Client: The target is a bacterial polyketide cyclase.

Target sequence: MRMTKKFKMQIAANHVNLYKWVTEMTPAEYESFSKGHKAMGSYFEDGEFYMVNVENMGNEMIVQHYQLKEHTDDHLRFYSDRTKAYICRWIPAIVGVPWEMKVTPIDNTSCELSCTIGADFPSRLLAFAAWINGFGGFFMRKHLADEGEKFAKDIENKFNK

Starting minibinder: NEKFDEFKKKVRKALSDFESFVDDFEKSGNDNLSEVFEEAFKFQDELSKEIDDFADKVDEDEFSEDVAKFLRKVFRELFLFLIKYFLNR

In silico complex, binder last:
């Protein structure tokens, strides 16, 4: 399951550097982007960037173990292949979590930030159960909208000089 | 508003169609549950697209408590329907 939200930024696309933005993010900044963001740590290992995020999703604390899989100046693709979750509060599962960000130019002074999040379940049946428990993805959509707006504003502020 | 009313009608139709399929499947005496799961997955894909399409047409404030309340009711009804079906087998 994947969902995408788009946010307009008043900054030229070529002024944005997503890699610099995410690799220089502090734990305090991460916590400021959503009430559900509880902690973050990042590190480099063998030239690869990793980011461990702790979030509340409802009453469950989820730890995401992101590895940056691809990056360019205007694109980030993360994947967490070992996020532990309790589907319907009772069924433990290891869930894959994709996180993507992409910047697309609109004109000389503005661009569009696309934020994508999702969940890869071990089976189609578990995905269906989680979809029911998540009310068709409503809460994930609200989470994405809230955090993505904050991401866009932070990017805009940091790269607009 | 008219967009929300149309959305609710589409969601209710999809749910009703799925429930009718399950009822007909049960009456037929067919015990190949994979057919029920495949229809459930088809229903999931259809309803997810309707939710996404509606979310794209409205402001985030309009995709708010009224929409959440409606969807909670729909998914509670779906959950209870499925529990009844599987408990009666």
């Amino acid at each position: 399951m994947r969902m995408t939200k788009k946010f307009k930024m008043q900054i030229a696309a070529n002024h944005v550097n997503l890699y610099k933005w995410v690799t220089e993010m502090t734990p305090a900044e991460y916590e400021s982007f959503s009430k559900g963001h509880k902690a973050m740590g990042s590190y480099f290992e063998d030239g690869e960037f990793y980011m461990v995020n702790v979030e509340n999703m409802g009453n469950e604390m989820i730890v995401q173990h992101y590895q940056l899989k691809e990056h360019t100046d205007d694109h980030l693709r993360f994947y967490s292949d070992r996020t532990k979750a309790y589907i319907c509060r009772w069924i433990p599962a290891i869930v894959g979590v994709p996180w993507e960000m992409k910047v697309t130019p609109i004109d000389n002074t503005s661009c569009e930030l696309s934020c994508t999040i999702g969940a890869d379940f071990p089976s189609r049946l578990l995905a269906f159960a989680a979809w029911i428990n998540g009310f068709g993805g409503f809460f994930m959509r609200k989470h994405l909208a809230d955090e993505g707006e904050k991401f866009a504003k932070d990017i805009e502020n940091k790269f607009n000089k | 508003n008219e967009k929300f009313d149309e959305f609710k009608k589409k969601v209710r139709k999809a749910l009703s169609d799925f429930e009718s399929f399950v009822d007909d499947f049960e009456k037929s005496g067919n015990d190949n549950l994979s057919e029920v799961f495949e229809e459930a997955f088809k229903f999931q894909d259809e309803l997810s697209k309707e939710i996404d399409d509606f979310a794209d047409k409205v402001d985030e404030d309009e995709f708010s408590e009224d929409v959440a309340k409606f969807l909670r009711k729909v998914f509670r009804e779906l959950f209870l329907f499925l529990i009844k079906y599987f408990l009666n087998r």

Consultant: All structures and outcomes here are computed predictions about the interface, not measurements.

Client: What does F75L do?

Consultant: The binder's Phe75 rests against target Trp131, Ile132, Phe135 and Gly136. This design ranks far lower than the start. No reliable pose emerges; leucine is probably too small to span that patch.

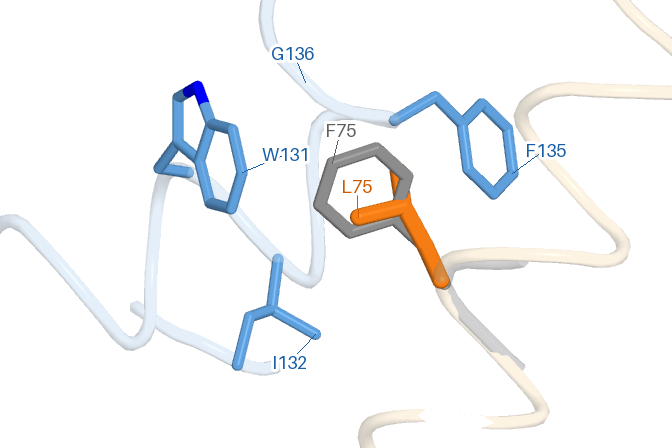
F75L beside target Trp131, Ile132, Phe135 and Gly136, with the old side chain gray, the new one orange and target residues blue. In every panel, a dashed line is a polar contact in that particular model; some don't hold up in repeat predictions, and the text doesn't count them.

Client: And L47K?

Consultant: The binder's Leu47 touches target Trp131. Predicted affinity falls sharply, and the binder cannot be placed with confidence. Burying a charge against that ring may be too costly.

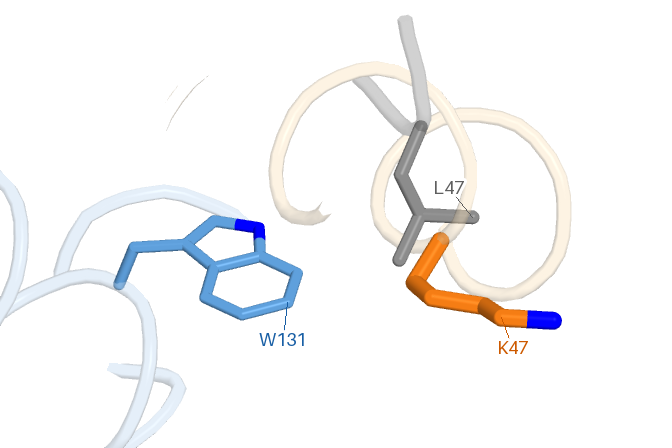
L47K beside target Trp131.

Client: What about Q44Y?

Consultant: The binder's Gln44 hydrogen-bonds to target Arg124 and lies against Phe128 and Trp131. The design underperforms badly in silico. Its pose is uncertain, but a bulky ring plausibly cannot reproduce glutamine's fit and hydrogen bond.

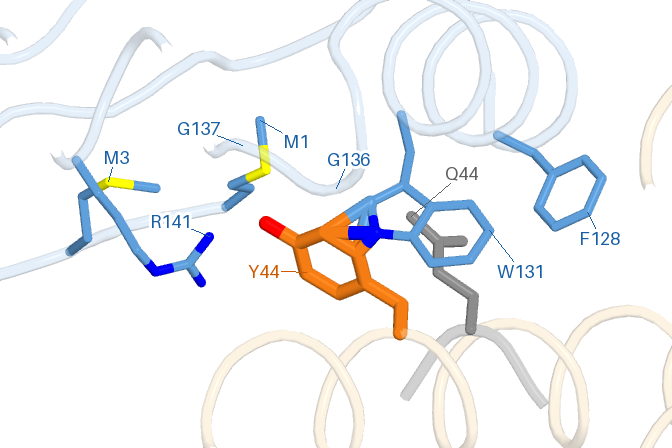
Q44Y with target residues including Phe128, Trp131 and Arg141.

Client: How does L47V fare?

Consultant: This again replaces the leucine touching target Trp131. It ranks far higher and becomes the running best. Valine keeps that contact, while binder Glu65 gains a salt bridge to target Lys142. Binder Ser48 loses its hydrogen bond to Trp131, and binder Leu78 its packing against Ile132. A smaller nonpolar side chain may let the helices settle differently.

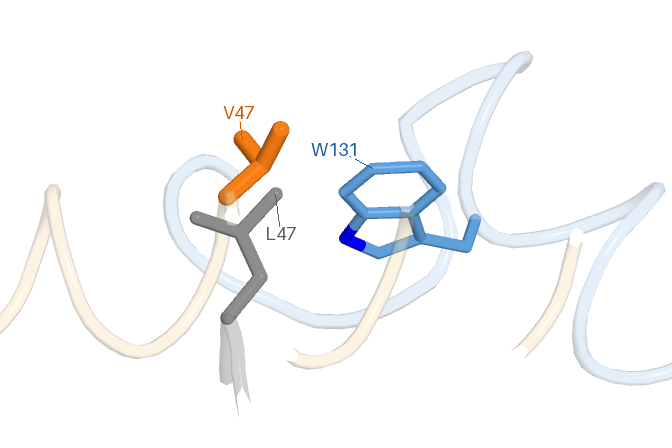
L47V beside target Trp131.

Client: With L47V carried forward, what does R72I do?

Consultant: The binder's Arg72 now leans on target Phe139. The modelled interaction gets much weaker. Isoleucine meets target Phe135 instead, binder Leu71 and Phe75 leave Phe139, and the Lys142 salt bridge disappears. Arginine's long side chain may support the arrangement around Phe139.

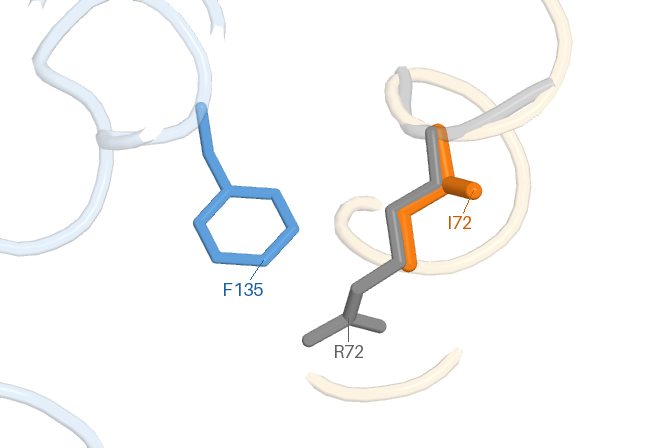
R72I near target Phe135, with the old binder laid onto the new pose.

Client: And F41D/L78H?

Consultant: The binder's Phe41 covers target Arg124, Leu125 and Phe128, while its Leu78 only grazes Phe128 and Ile132. The pair ranks far lower, with no dependable pose. Polar groups probably suit this greasy surface poorly, though neither substitution can be blamed alone.

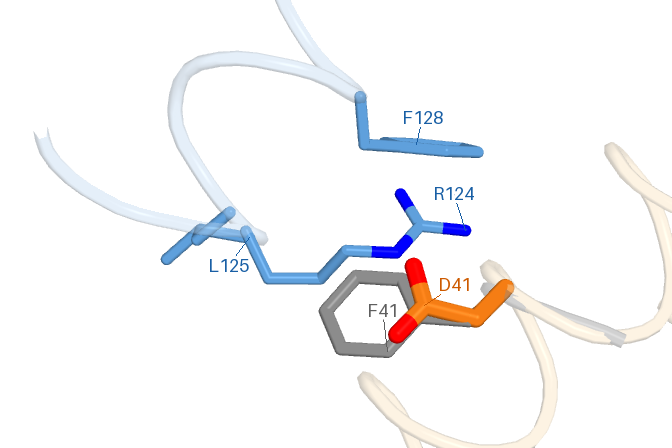
F41D laid onto the earlier design's pose, beside target Arg124, Leu125 and Phe128.

Client: What happens with F75Y?

Consultant: In the running best, Phe75 contacts target Trp131, Ile132 and Phe139. Predicted affinity is essentially unchanged, so phenylalanine stays. Tyrosine keeps those partners, and binder Leu78 settles against target Phe128. The aromatic ring seems to be what matters.

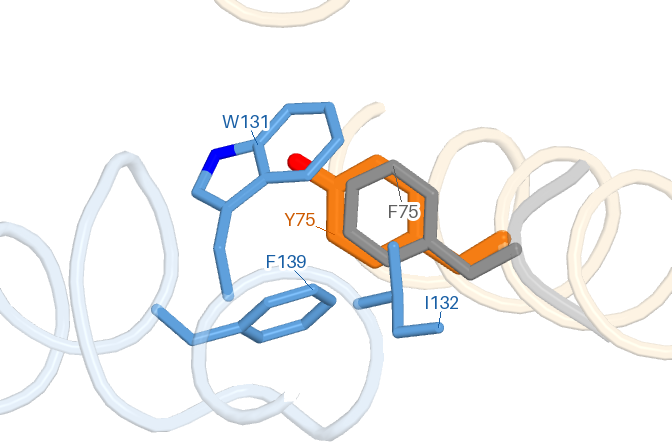
F75Y beside target Trp131, Ile132 and Phe139.

Client: What about F79K?

Consultant: The binder's Phe79 sits against target Ile132. This design outperforms the running best in silico and replaces it. Lysine still touches Ile132 and adds a hydrogen bond to target Asn133, while binder Ala68 reaches target Lys142. Lysine's carbon chain likely preserves the packing while its amine serves a polar neighbour.

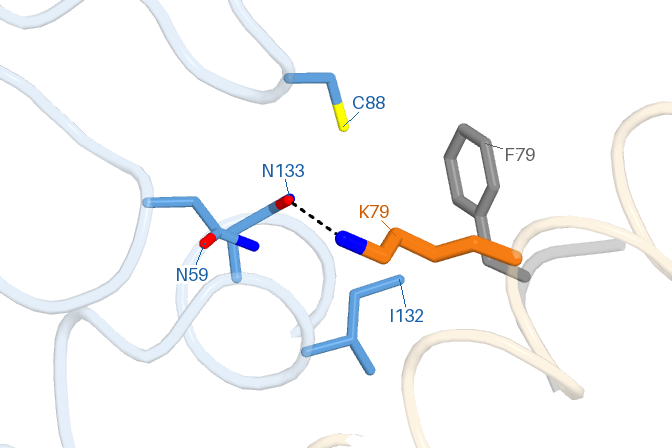
F79K among target Asn59, Cys88, Ile132 and Asn133.

Client: Building on L47V/F79K, how does F37Y/F75S do?

Consultant: The binder's Phe37 touches target Leu125, and its Phe75 spans Trp131, Ile132 and Phe139. Predicted affinity falls steeply. Tyr37 retains Leu125, while Ser75 hydrogen-bonds to the Ile132 backbone and touches target Phe135. Binder Leu71 loses Phe139, and contacts with target Lys142 vanish. Losing the ring at 75 is the likelier cause, though it is not isolated here.

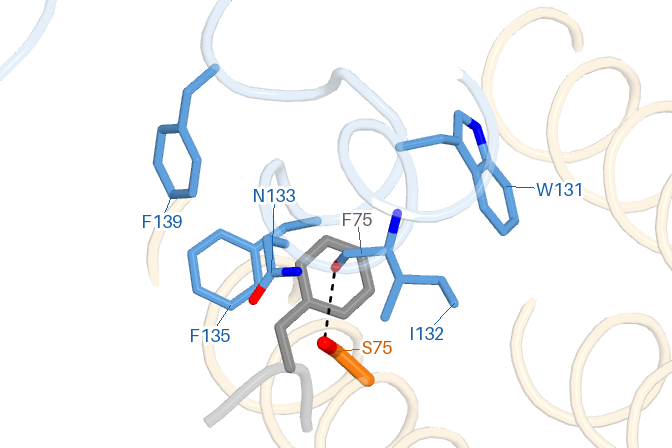
F75S among target Trp131, Ile132, Asn133, Phe135 and Phe139.

Client: And S48D/A55F?

Consultant: The binder's Ser48 only brushes target Trp131, and its Ala55 has no consistent partner. The modelled interaction gets stronger, making this the running best. Asp48 hydrogen-bonds to Trp131, Phe55 lies against target Phe138 and Arg141, and binder Ala68 also meets Phe138. An acceptor for tryptophan's ring NH and a broader packing surface could each help; their shares are unknown.

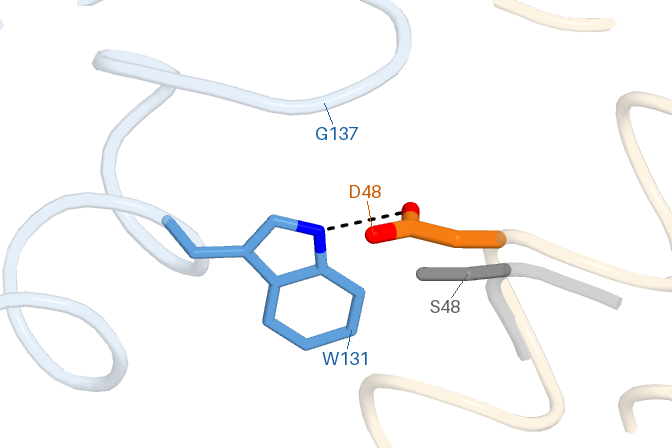
S48D beside target Trp131 and Gly137.

Client: Keeping that pair, what does D52Y/E60R do?

Consultant: The binder's Asp52 forms a salt bridge with target Arg141, and its Glu60 with both Lys5 and Arg141. The design ranks lower. Tyr52 finds no lasting contact, Arg60 puts positive charge near Lys5 and Arg141, and binder Phe55 loses Arg141. Lost charge complementarity is the likely explanation.

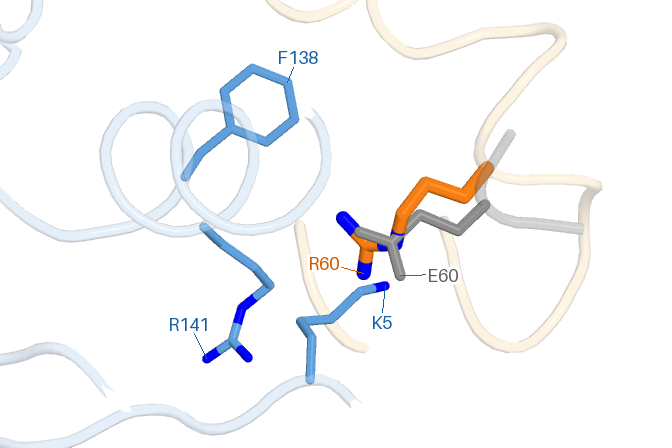
E60R near target Lys5, Phe138 and Arg141.

Client: How about A68G?

Consultant: The binder's Ala68 touches target Phe138. The ranking holds about level, and alanine stays. Glycine only skims target Phe138 and Phe139, while binder Asp48 gains packing against Trp131. The methyl group apparently contributes little.

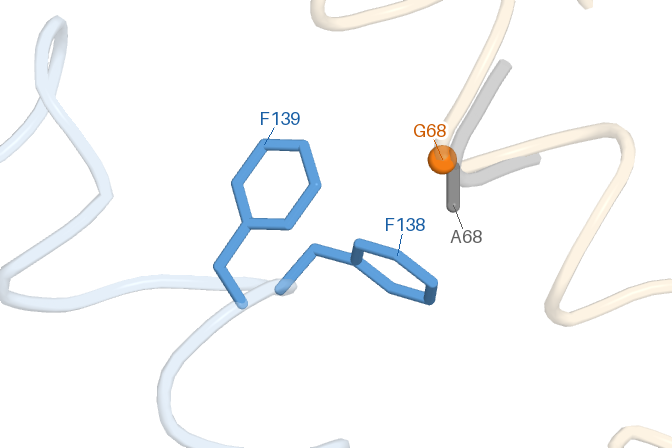
A68G beside target Phe138 and Phe139.

Client: What comes of V67E/F75N?

Consultant: The binder's Val67 rests on target Phe138, and its Phe75 on Trp131, Ile132 and Phe139. The design heavily underperforms in silico. Glu67 hardly reaches Phe138, Asn75 keeps only Ile132, and binder Glu60 and Glu65 lose their salt bridges to Arg141 and Lys142, respectively. Both substitutions remove nonpolar packing, so either could be responsible.

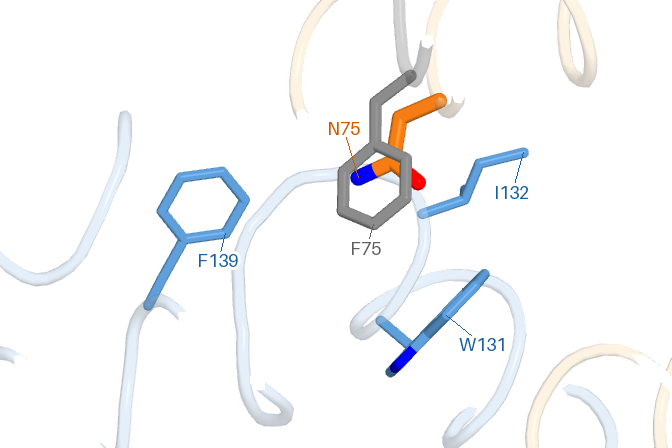
F75N beside target Trp131, Ile132 and Phe139.

Client: And S64T?

Consultant: The binder's Ser64 makes glancing contact with target Phe138 and Lys142. The modelled interaction stays about as strong, so serine remains. Threonine sits more snugly against both, but the added contact brings no evident benefit.

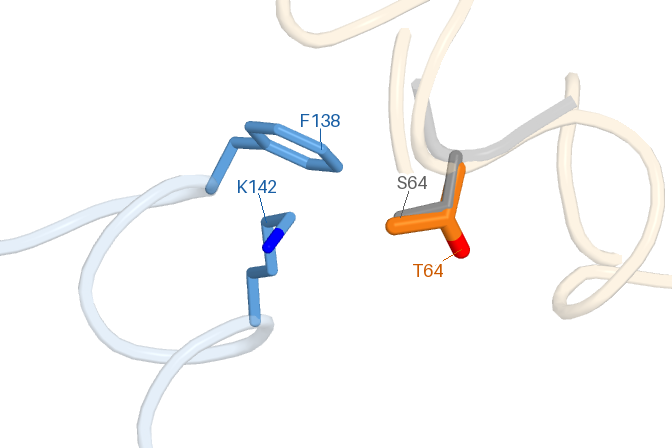
S64T beside target Phe138 and Lys142.

Client: What does F41Y do?

Consultant: The binder's Phe41 lies across target Arg124, Leu125 and Phe128. The design ranks about the same and is not carried forward. Tyrosine keeps those contacts and hydrogen-bonds to the Leu125 backbone, perhaps only repaying the cost of taking its hydroxyl out of water.

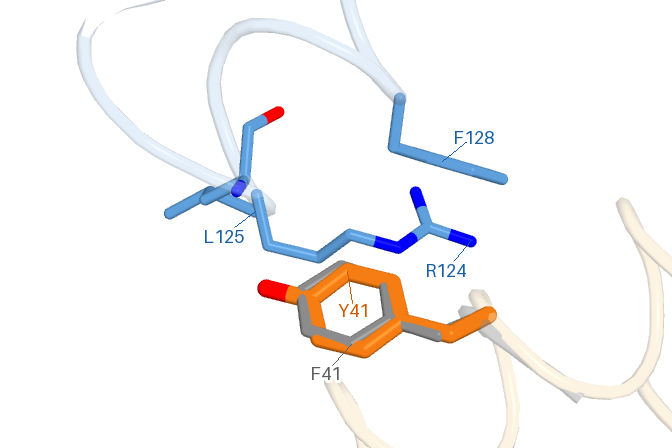
F41Y beside target Arg124, Leu125 and Phe128.

Client: And D48I?

Consultant: The binder's Asp48 hydrogen-bonds to target Trp131. Predicted affinity falls, so aspartate stays. Isoleucine scarcely touches Trp131, and binder Phe55 and Ala68 lose target Arg141 and Phe138, respectively. This suggests that the hydrogen bond helps seat the binder.

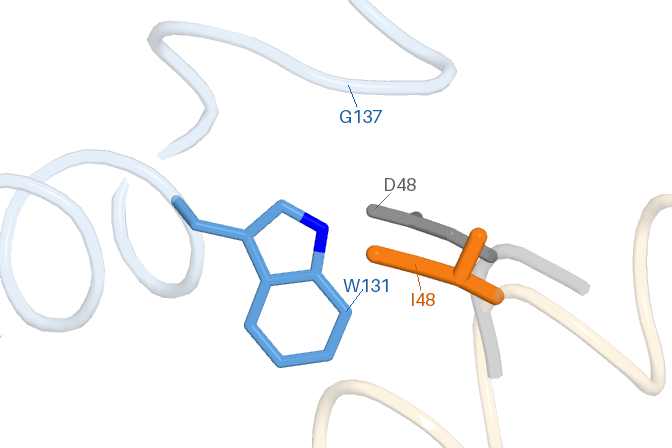
D48I beside target Trp131 and Gly137.

Client: Which design is best overall?

Consultant: L47V/S48D/A55F/F79K, which ranks far higher than the start and has a confidently predicted interface.

Its sequence: NEKFDEFKKKVRKALSDFESFVDDFEKSGNDNLSEVFEEAFKFQDEVDKEIDDFFDKVDEDEFSEDVAKFLRKVFRELKLFLIKYFLNR

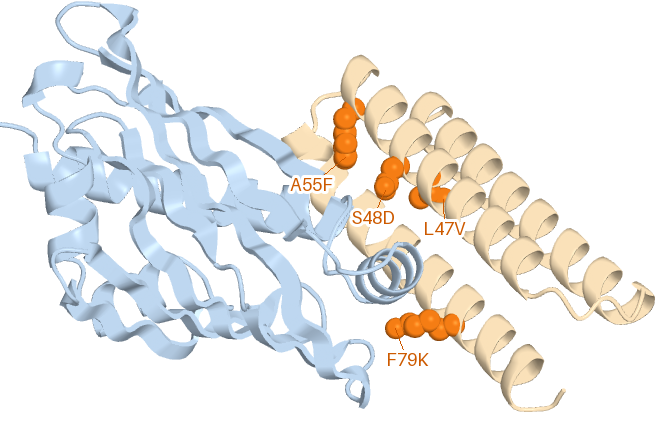
The whole final complex, with the target pale blue, the binder pale orange and side chains that differ from the start as orange spheres.

Client: So what does this target want from a binder?

Consultant: The predictions favor two helices covering the target's nonpolar surface, from Leu125 and Phe128 through Trp131 and Ile132 to Phe138 and Phe139. On the binder, that means an aromatic ring at 75 and probably 41, with phenylalanine and tyrosine both serving, plus compact valine at 47, glutamine at 44 and arginine at 72.

Around that core, they favor lysine at 79 to reach target Asn133, and aspartate at 48 together with phenylalanine at 55. Acidic residues at 45, 52, 60 and 65 pair with the target's Arg124, Arg141, Lys5 and Lys142. Positions 64 and 68 tolerate the small changes tried.

They disfavor a smaller, nonaromatic residue at 75, lysine at 47, tyrosine at 44, and isoleucine at 48 or 72. Paired substitutions also caution against putting charge on the nonpolar contacts at 41 and 67, or positive charge beside target Lys5 and Arg141.